# Designing a nanobody against the NrdR ATP-cone domain

The target is the ATP-cone domain of the transcriptional repressor NrdR from Gloeobacter violaceus.

Target sequence: TVVIKRNGRREAFDRSKVLRGVMIACEKTDVPAELIEQLVDDLQAELQQRSSREVTSAEIGEMVLALLKPLNEVAYVRFASVYRKFKGVAD

Starting nanobody, numbered sequentially along the chain: EVQLVESGGGLVQPGGSLRLSCAASGFTFKFYNMGWFRQAPGQEREFVALIRVLGSRADYSDSAKGRFTISRDNAKNTVYLQMNSLKPEDTGVYFCAARSVRRTGYSPSAFDYWGQGTQVTVSS

Folding the sequences together gives this model.
Amino acid sequence: TVVIKRNGRREAFDRSKVLRGVMIACEKTDVPAELIEQLVDDLQAELQQRSSREVTSAEIGEMVLALLKPLNEVAYVRFASVYRKFKGVAD
Amino acid sequence: EVQLVESGGGLVQPGGSLRLSCAASGFTFKFYNMGWFRQAPGQEREFVALIRVLGSRADYSDSAKGRFTISRDNAKNTVYLQMNSLKPEDTGVYFCAARSVRRTGYSPSAFDYWGQGTQVTVSS
Repeated sequence: TVVIKRNGRREAFDRSKVLRGVMIACEKTDVPAELIEQLVDDLQAELQQRSSREVTSAEIGEMVLALLKPLNEVAYVRFASVYRKFKGVAD
Repeated sequence: EVQLVESGGGLVQPGGSLRLSCAASGFTFKFYNMGWFRQAPGQEREFVALIRVLGSRADYSDSAKGRFTISRDNAKNTVYLQMNSLKPEDTGVYFCAARSVRRTGYSPSAFDYWGQGTQVTVSS
């Protein structure tokens, strides 16, 4: 799967990068570590089921936010902050 | 104390519908995958449906696909099974069950908590 960054750069999907970002957002929350792993696995599986092998980084961010919101509001806000931090920057 | 309490069972004619509910308490409901199993007399408990914590994704047995819908309401700590187009072979005791996100699989042994069950009888 190829990720199209906000600046138009293309890179391979990096599970570890997404996992790290979610882990940071969930620090000191009640979200179980196993659920964080499952979130990233489910995201990766969803991307692999698509007919297109391309996805934007913004789309990945929104997918993560949708999964985090019902789990923990603090984690959701923390991740949204990191996500927005990339908005005005050329990667 | 963990409790899972099923309701909504009953007698219904073939082709009819029932909606089962399962009220949960004593554990963090939003962090558990929730499922329904059924058991006919003399048979082993059989997987029917699972609703996951993440993404509201549901898994169904072959016999349930297209006829049954599992859903959950985390605010009410409740899981539901809407059963349509019921057949005599759907007759049995329906059990609500909770599976930790640490566990995998659809066998009864993968589930940590169980309800007492509610009887569903499909007969003319």

All structures and outcomes here are computed predictions, untested by experiment.

1. The first variant is p.Phe31Tyr/p.Ala110Glu. The binder's Phe31, in CDR1, rests against target Asp30, Pro32, Leu35 and Leu71, while its Ala110, in CDR3, makes no lasting contact. Predicted affinity increases, and this becomes the running best. Tyr31 keeps that packing, adds target Val31, and hydrogen-bonds to target Asp30 and Asn72. Glu110 stays off the interface, so the new hydroxyl is a plausible explanation, though the changes are not tested separately.

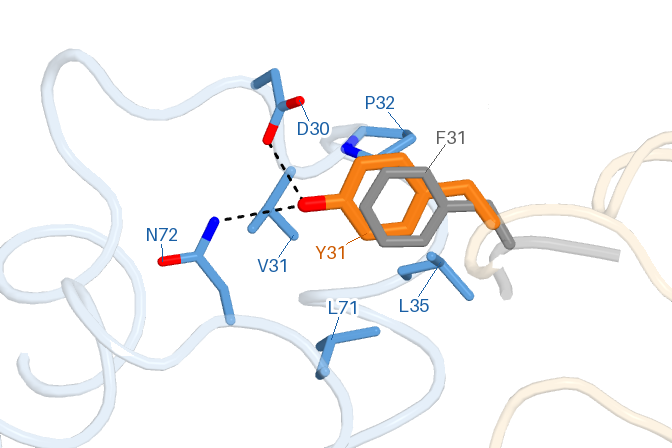
The p.Phe31Tyr change, old side chain gray and new orange, with target residues including Asp30, Pro32 and Asn72 in blue. In every panel, a dashed line is a polar contact in that particular model; a bond that most other predictions lack is treated as absent in the text.

2. Next, p.Tyr31Asn replaces the ring lying along the target's Asp30–Pro32 loop with a short amide. The variant is far less likely to bind, by the model, and Tyr31 stays. No reliable binding arrangement emerges. Asparagine can form hydrogen bonds, but probably lacks the reach and packing surface needed here.

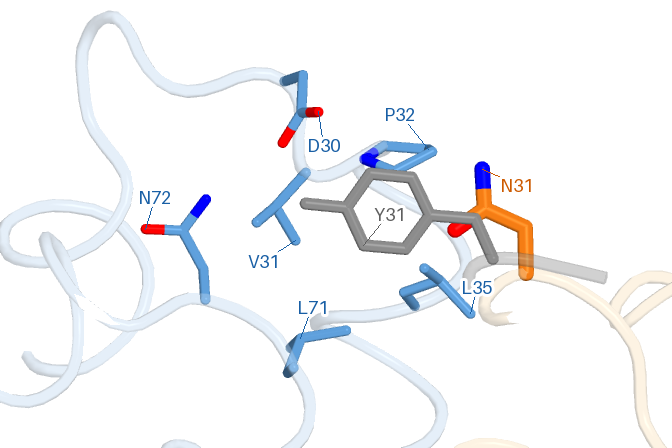
The p.Tyr31Asn change beside target Asp30, Pro32 and Asn72.

3. In p.Thr28Ser/p.Tyr31Leu, CDR1 changes at Thr28, which has no regular partner, and at Tyr31, which bonds to target Asp30 and Asn72. The pair badly underperforms in silico and is dropped. The model cannot place the binder with confidence. Leucine offers neither a flat ring nor a hydroxyl, which may be the cause, although Ser28 could contribute.

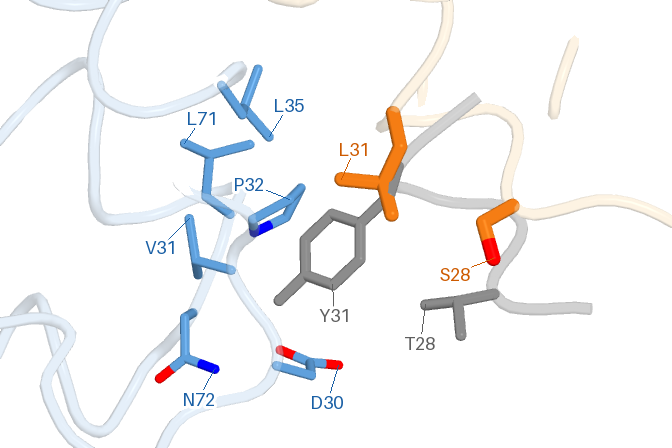
The p.Thr28Ser/p.Tyr31Leu changes with target Asp30, Leu35 and Leu71.

4. In CDR2, p.Gly55Arg adds a long, positive side chain where glycine only grazes target Leu67. This variant outperforms the running best in silico and replaces it. Arg55 lies against Leu67 and forms a salt bridge with target Glu46. Arginine seems to suit this mixed patch, offering a hydrocarbon stem to the leucine and a charged tip to the acid.

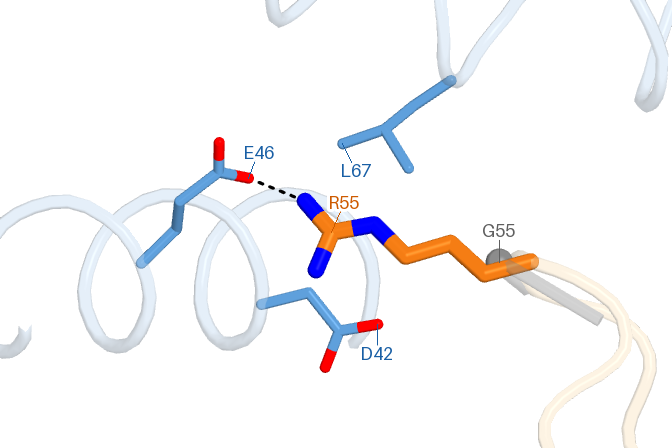
The p.Gly55Arg change among target Asp42, Glu46 and Leu67.

5. The variant p.Tyr31Trp/p.Arg55Ser enlarges the ring beside target Asp30 and shortens the residue reaching target Glu46 and Leu67. Predicted affinity decreases sharply, so neither change is kept. There is no dependable complex to inspect. Tryptophan may fit the loop poorly and serine cannot make the salt bridge, but their effects cannot be separated.

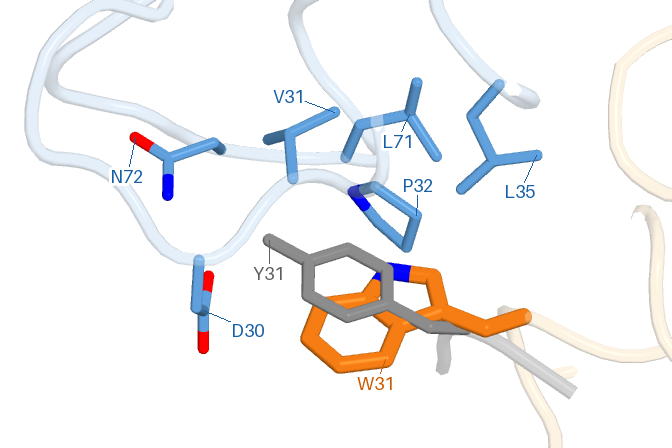
The p.Tyr31Trp change near target Asp30, Val31 and Pro32.

6. With p.Lys30Trp, CDR1 gives up a lysine that hydrogen-bonds to the backbone of target Leu71. The model finds binding much less likely, and Lys30 remains. The variant's position on the target is uncertain. A bulky, rigid indole probably cannot stand in for a flexible, positively charged donor.

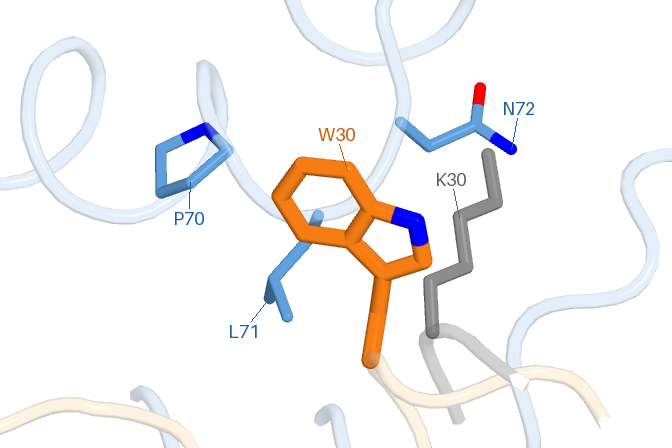
The p.Lys30Trp change with target Pro70, Leu71 and Asn72.

7. The pair p.Tyr31Glu/p.Val101Ile alters the tyrosine on the target's Asp30 loop and a CDR3 valine that touches target Leu35 and bonds through its backbone to target Gln38. It falls far behind the running best in silico and is discarded. No convincing pose is found. Glutamate might be repelled by Asp30, and the larger isoleucine might crowd the helix.

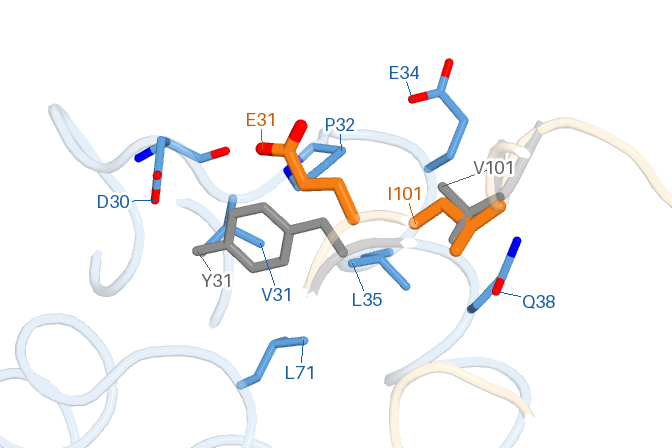
The p.Tyr31Glu/p.Val101Ile variant laid onto the earlier design's pose, with target Asp30, Leu35 and Gln38.

8. In p.Arg55Tyr/p.Arg102Gly, the binder exchanges arginines that form salt bridges with target Glu46 and Glu34, respectively. Predicted affinity drops steeply, and both arginines stay. Tyr55 hydrogen-bonds to Glu46 and contacts target Asp42 and Leu67, but Gly102 hardly reaches Glu34. The binder's Val101 picks up Glu34 while losing its bond to target Gln38, and its Tyr31 loses target Leu71. The new contacts apparently cannot make up for the missing charge pairs, though neither change is isolated.

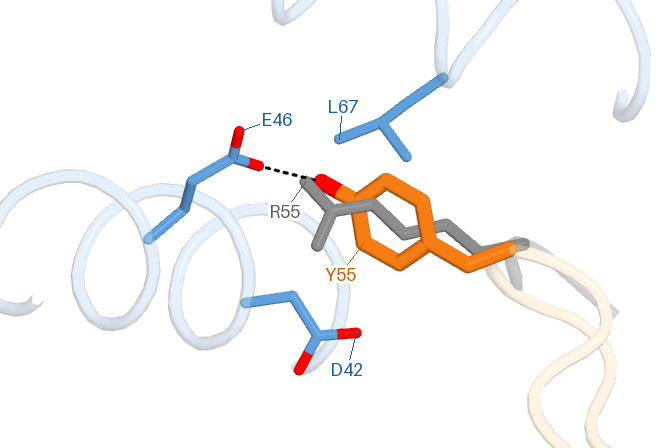
The p.Arg55Tyr change beside target Asp42, Glu46 and Leu67.

9. The change p.Leu54His puts a polar ring in CDR2, where leucine nestles against target Gln38, Leu39 and Leu71. It underperforms heavily in silico and is set aside. His54 keeps Gln38 and hydrogen-bonds to target Asp42, but leaves both leucines. The binder's Arg55 and Val101 gain some packing, while its Arg102 loses the salt bridge to target Glu34. Nonpolar contact seems to matter more here than an added hydrogen bond.

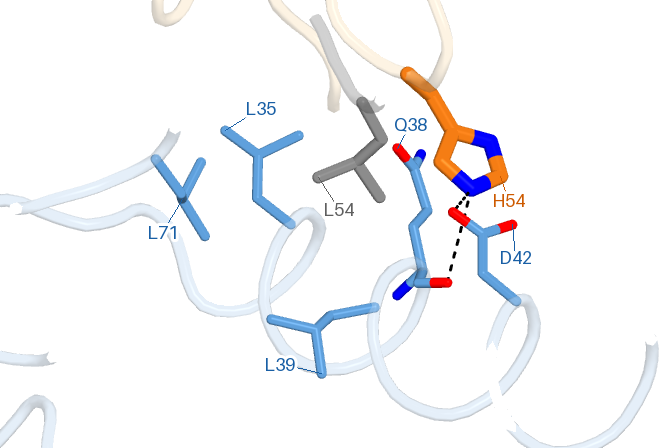
The p.Leu54His change among target Gln38, Leu39, Asp42 and Leu71.

10. The variant p.Asn33Asp/p.Arg57Ser changes a CDR1 and a CDR2 residue, neither in consistent contact with the target. Predicted affinity increases, and both changes join the running best. The new residues also lack stable contacts, so direct interactions do not explain the gain. Elsewhere, binder Leu54 reaches target Asp42, and target Glu34 gains a hydrogen bond from binder Ser100 and packing from Val101. Binder Tyr31 loses target Leu71 and Asn72, and Val101 loses its backbone bond to target Gln38. The loops may be settling differently.

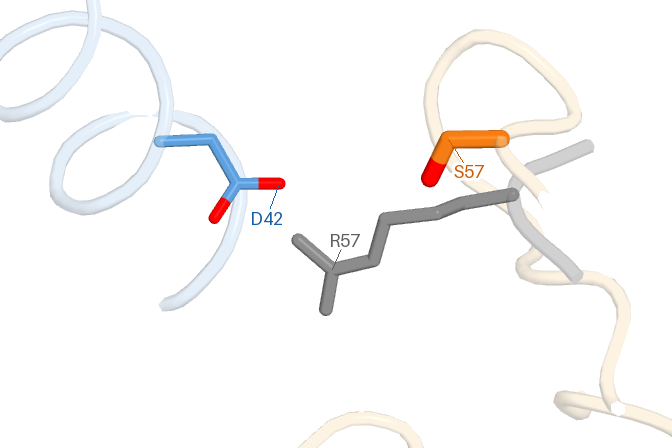
The p.Arg57Ser change with target Asp42.

11. Next comes p.Thr28Tyr/p.Leu54Phe. The binder's Thr28 just brushes target Asp30, while its Leu54 now sits among target Leu35, Gln38, Leu39, Asp42 and Leu67. By the model, binding becomes far less likely, so the running best stands. No trustworthy placement results. Phenylalanine may be too bulky for this helical surface, though Tyr28 could also interfere.

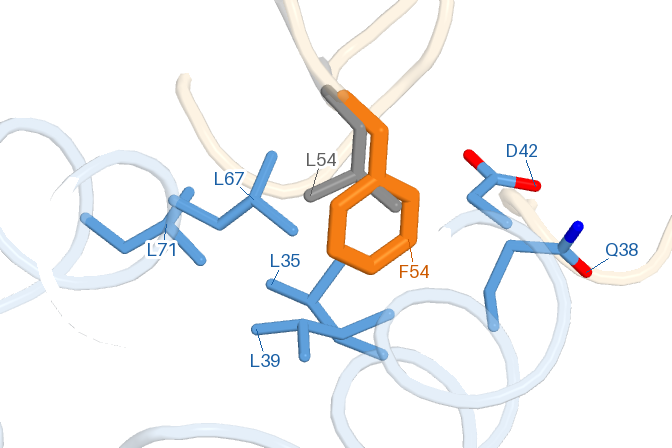
The p.Leu54Phe change laid onto the earlier design's pose, with target Leu35, Leu39 and Leu67.

12. In p.Lys30Gly/p.Ser100Tyr, the outgoing lysine bonds to the backbone of target Leu71, and the serine to target Glu34. A large decrease in predicted affinity follows, and the pair is dropped. The model settles on no clear complex. Glycine has no side chain to reach Leu71, and tyrosine may overfill the serine's space; either could be responsible.

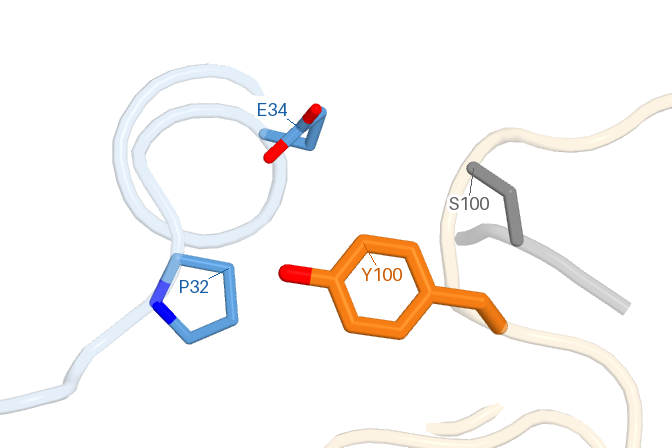
The p.Ser100Tyr change near target Pro32 and Glu34.

13. With p.Tyr31Val, a small branched residue replaces the ring that bonds to target Asp30 and covers target Val31, Pro32 and Leu35. The variant underperforms by a wide margin in silico, leaving Tyr31 in place. Its contacts cannot be predicted reliably, but valine is probably too short to span this patch and has no hydroxyl to offer.

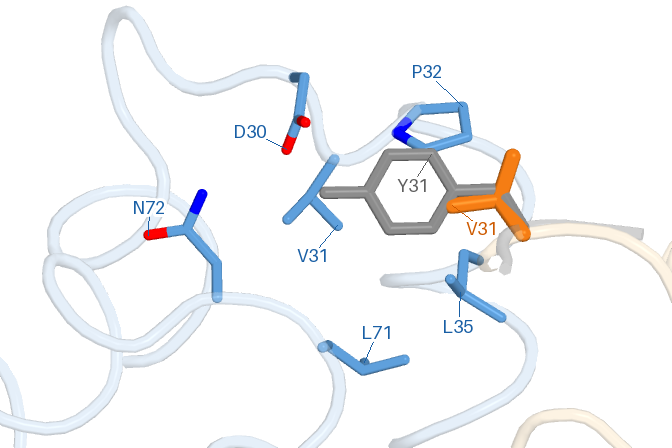
The p.Tyr31Val change beside target Asp30, Val31, Pro32 and Leu35.

14. The variant p.Tyr31Gly/p.Arg55Gln changes the binder's partners for target Asp30 and Glu46. Modelled affinity falls greatly, and neither change carries forward. The binding geometry is unresolved. Glycine removes the ring's packing and glutamine removes the positive charge, so both patches plausibly suffer.

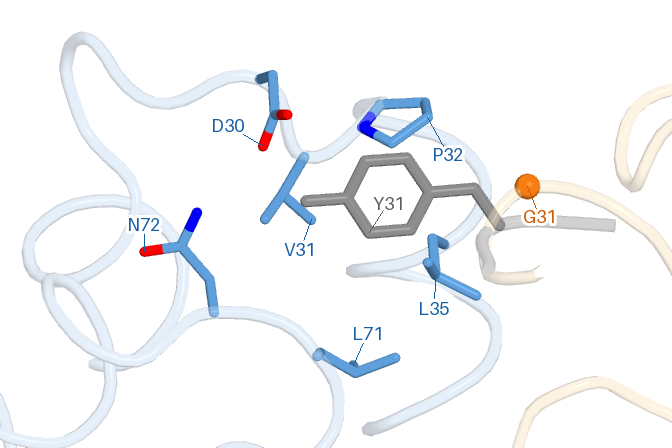
The p.Tyr31Gly change with target Asp30, Pro32 and Leu35.

15. In p.Tyr31Phe/p.Arg55Gly, the residues bonding to target Asp30 and Glu46 return to their starting identities. The result is much less likely to bind, by the model, and is not kept. Phe31 still covers the target's loop but cannot hydrogen-bond to Asp30, and Gly55 only skims target Leu67. Binder Leu54 also loses target Asp42, and binder Arg102 loses target Gln38. This suggests that the hydroxyl and the arginine matter jointly, without showing the share of each.

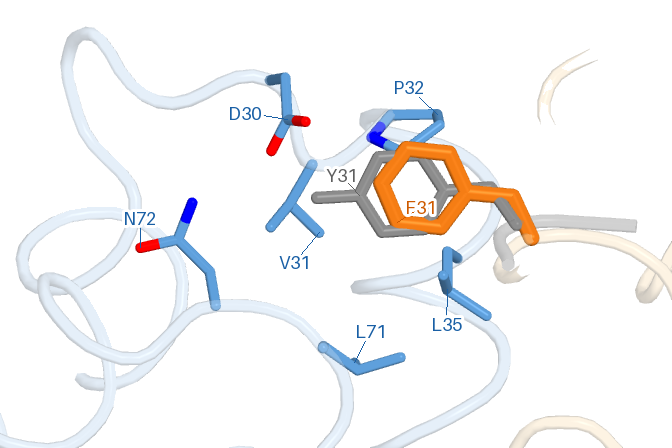
The p.Tyr31Phe change among target Asp30, Pro32, Leu35 and Leu71.

16. The pair p.Arg55His/p.Arg102Gln replaces the arginine paired with target Glu46 and the CDR3 arginine, which now lies along target Glu34 and Gln38, hydrogen-bonds to the latter and forms a salt bridge with target Asp41. Predicted affinity decreases steeply, and the running best holds. The model gives no credible pose. Shorter, largely neutral side chains probably serve these acidic patches poorly.

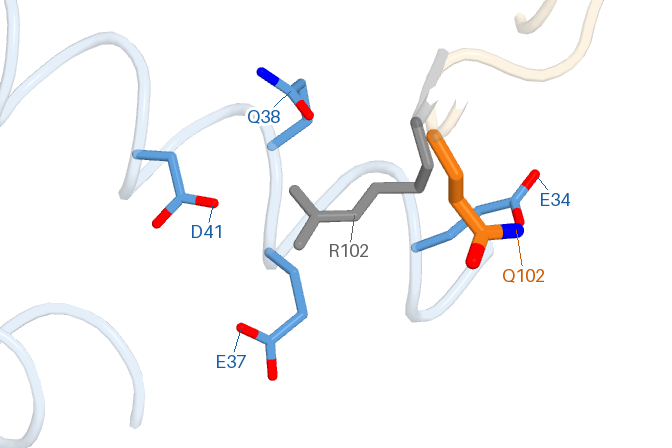
The p.Arg102Gln change laid onto the earlier design's pose, with target Glu34, Gln38 and Asp41.

The best design overall is variant 10, which carries p.Phe31Tyr/p.Asn33Asp/p.Gly55Arg/p.Arg57Ser/p.Ala110Glu. It far outperforms the starting nanobody in silico, and its interface is predicted with confidence.

Final sequence: EVQLVESGGGLVQPGGSLRLSCAASGFTFKYYDMGWFRQAPGQEREFVALIRVLRSSADYSDSAKGRFTISRDNAKNTVYLQMNSLKPEDTGVYFCAARSVRRTGYSPSEFDYWGQGTQVTVSS

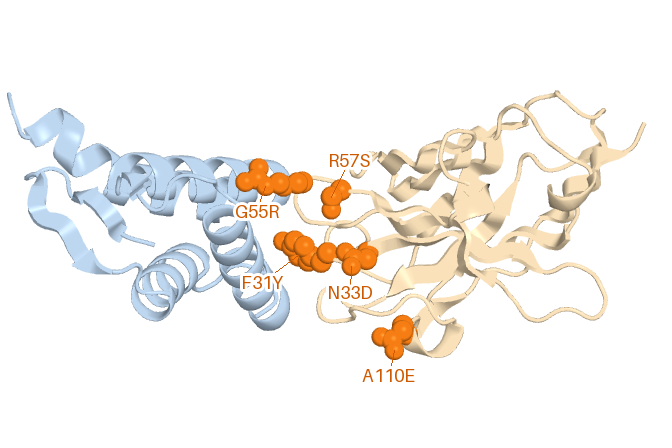
The whole final complex, target pale blue and binder pale orange, with side chains that differ from the start as orange spheres.

The predictions favor a binder that covers the target's leucine patch with modest nonpolar side chains and meets the surrounding acids with hydrogen-bond donors and positive charges. The binder's Val53, Leu54 and Val101 gather on target Leu35, with Leu54 extending to target Leu39 and Leu67. In CDR1, the model prefers Lys30 for the backbone of target Leu71, and Tyr31, with both ring and hydroxyl, for the target's Asp30 loop. Binder Arg55 and Arg102 pair with target Glu46 and Asp41, and the small binder Ser100 bonds to target Glu34. Placement of charge seems to count for more than its total, since the best design also gains acids and loses an arginine at positions without steady contact.

The predictions argue against smaller residues at binder position 31, tryptophan at 30 and histidine at 54. Every other replacement of Tyr31, Leu54, Arg55 or Arg102 also fares poorly in the model, although that evidence comes from paired changes.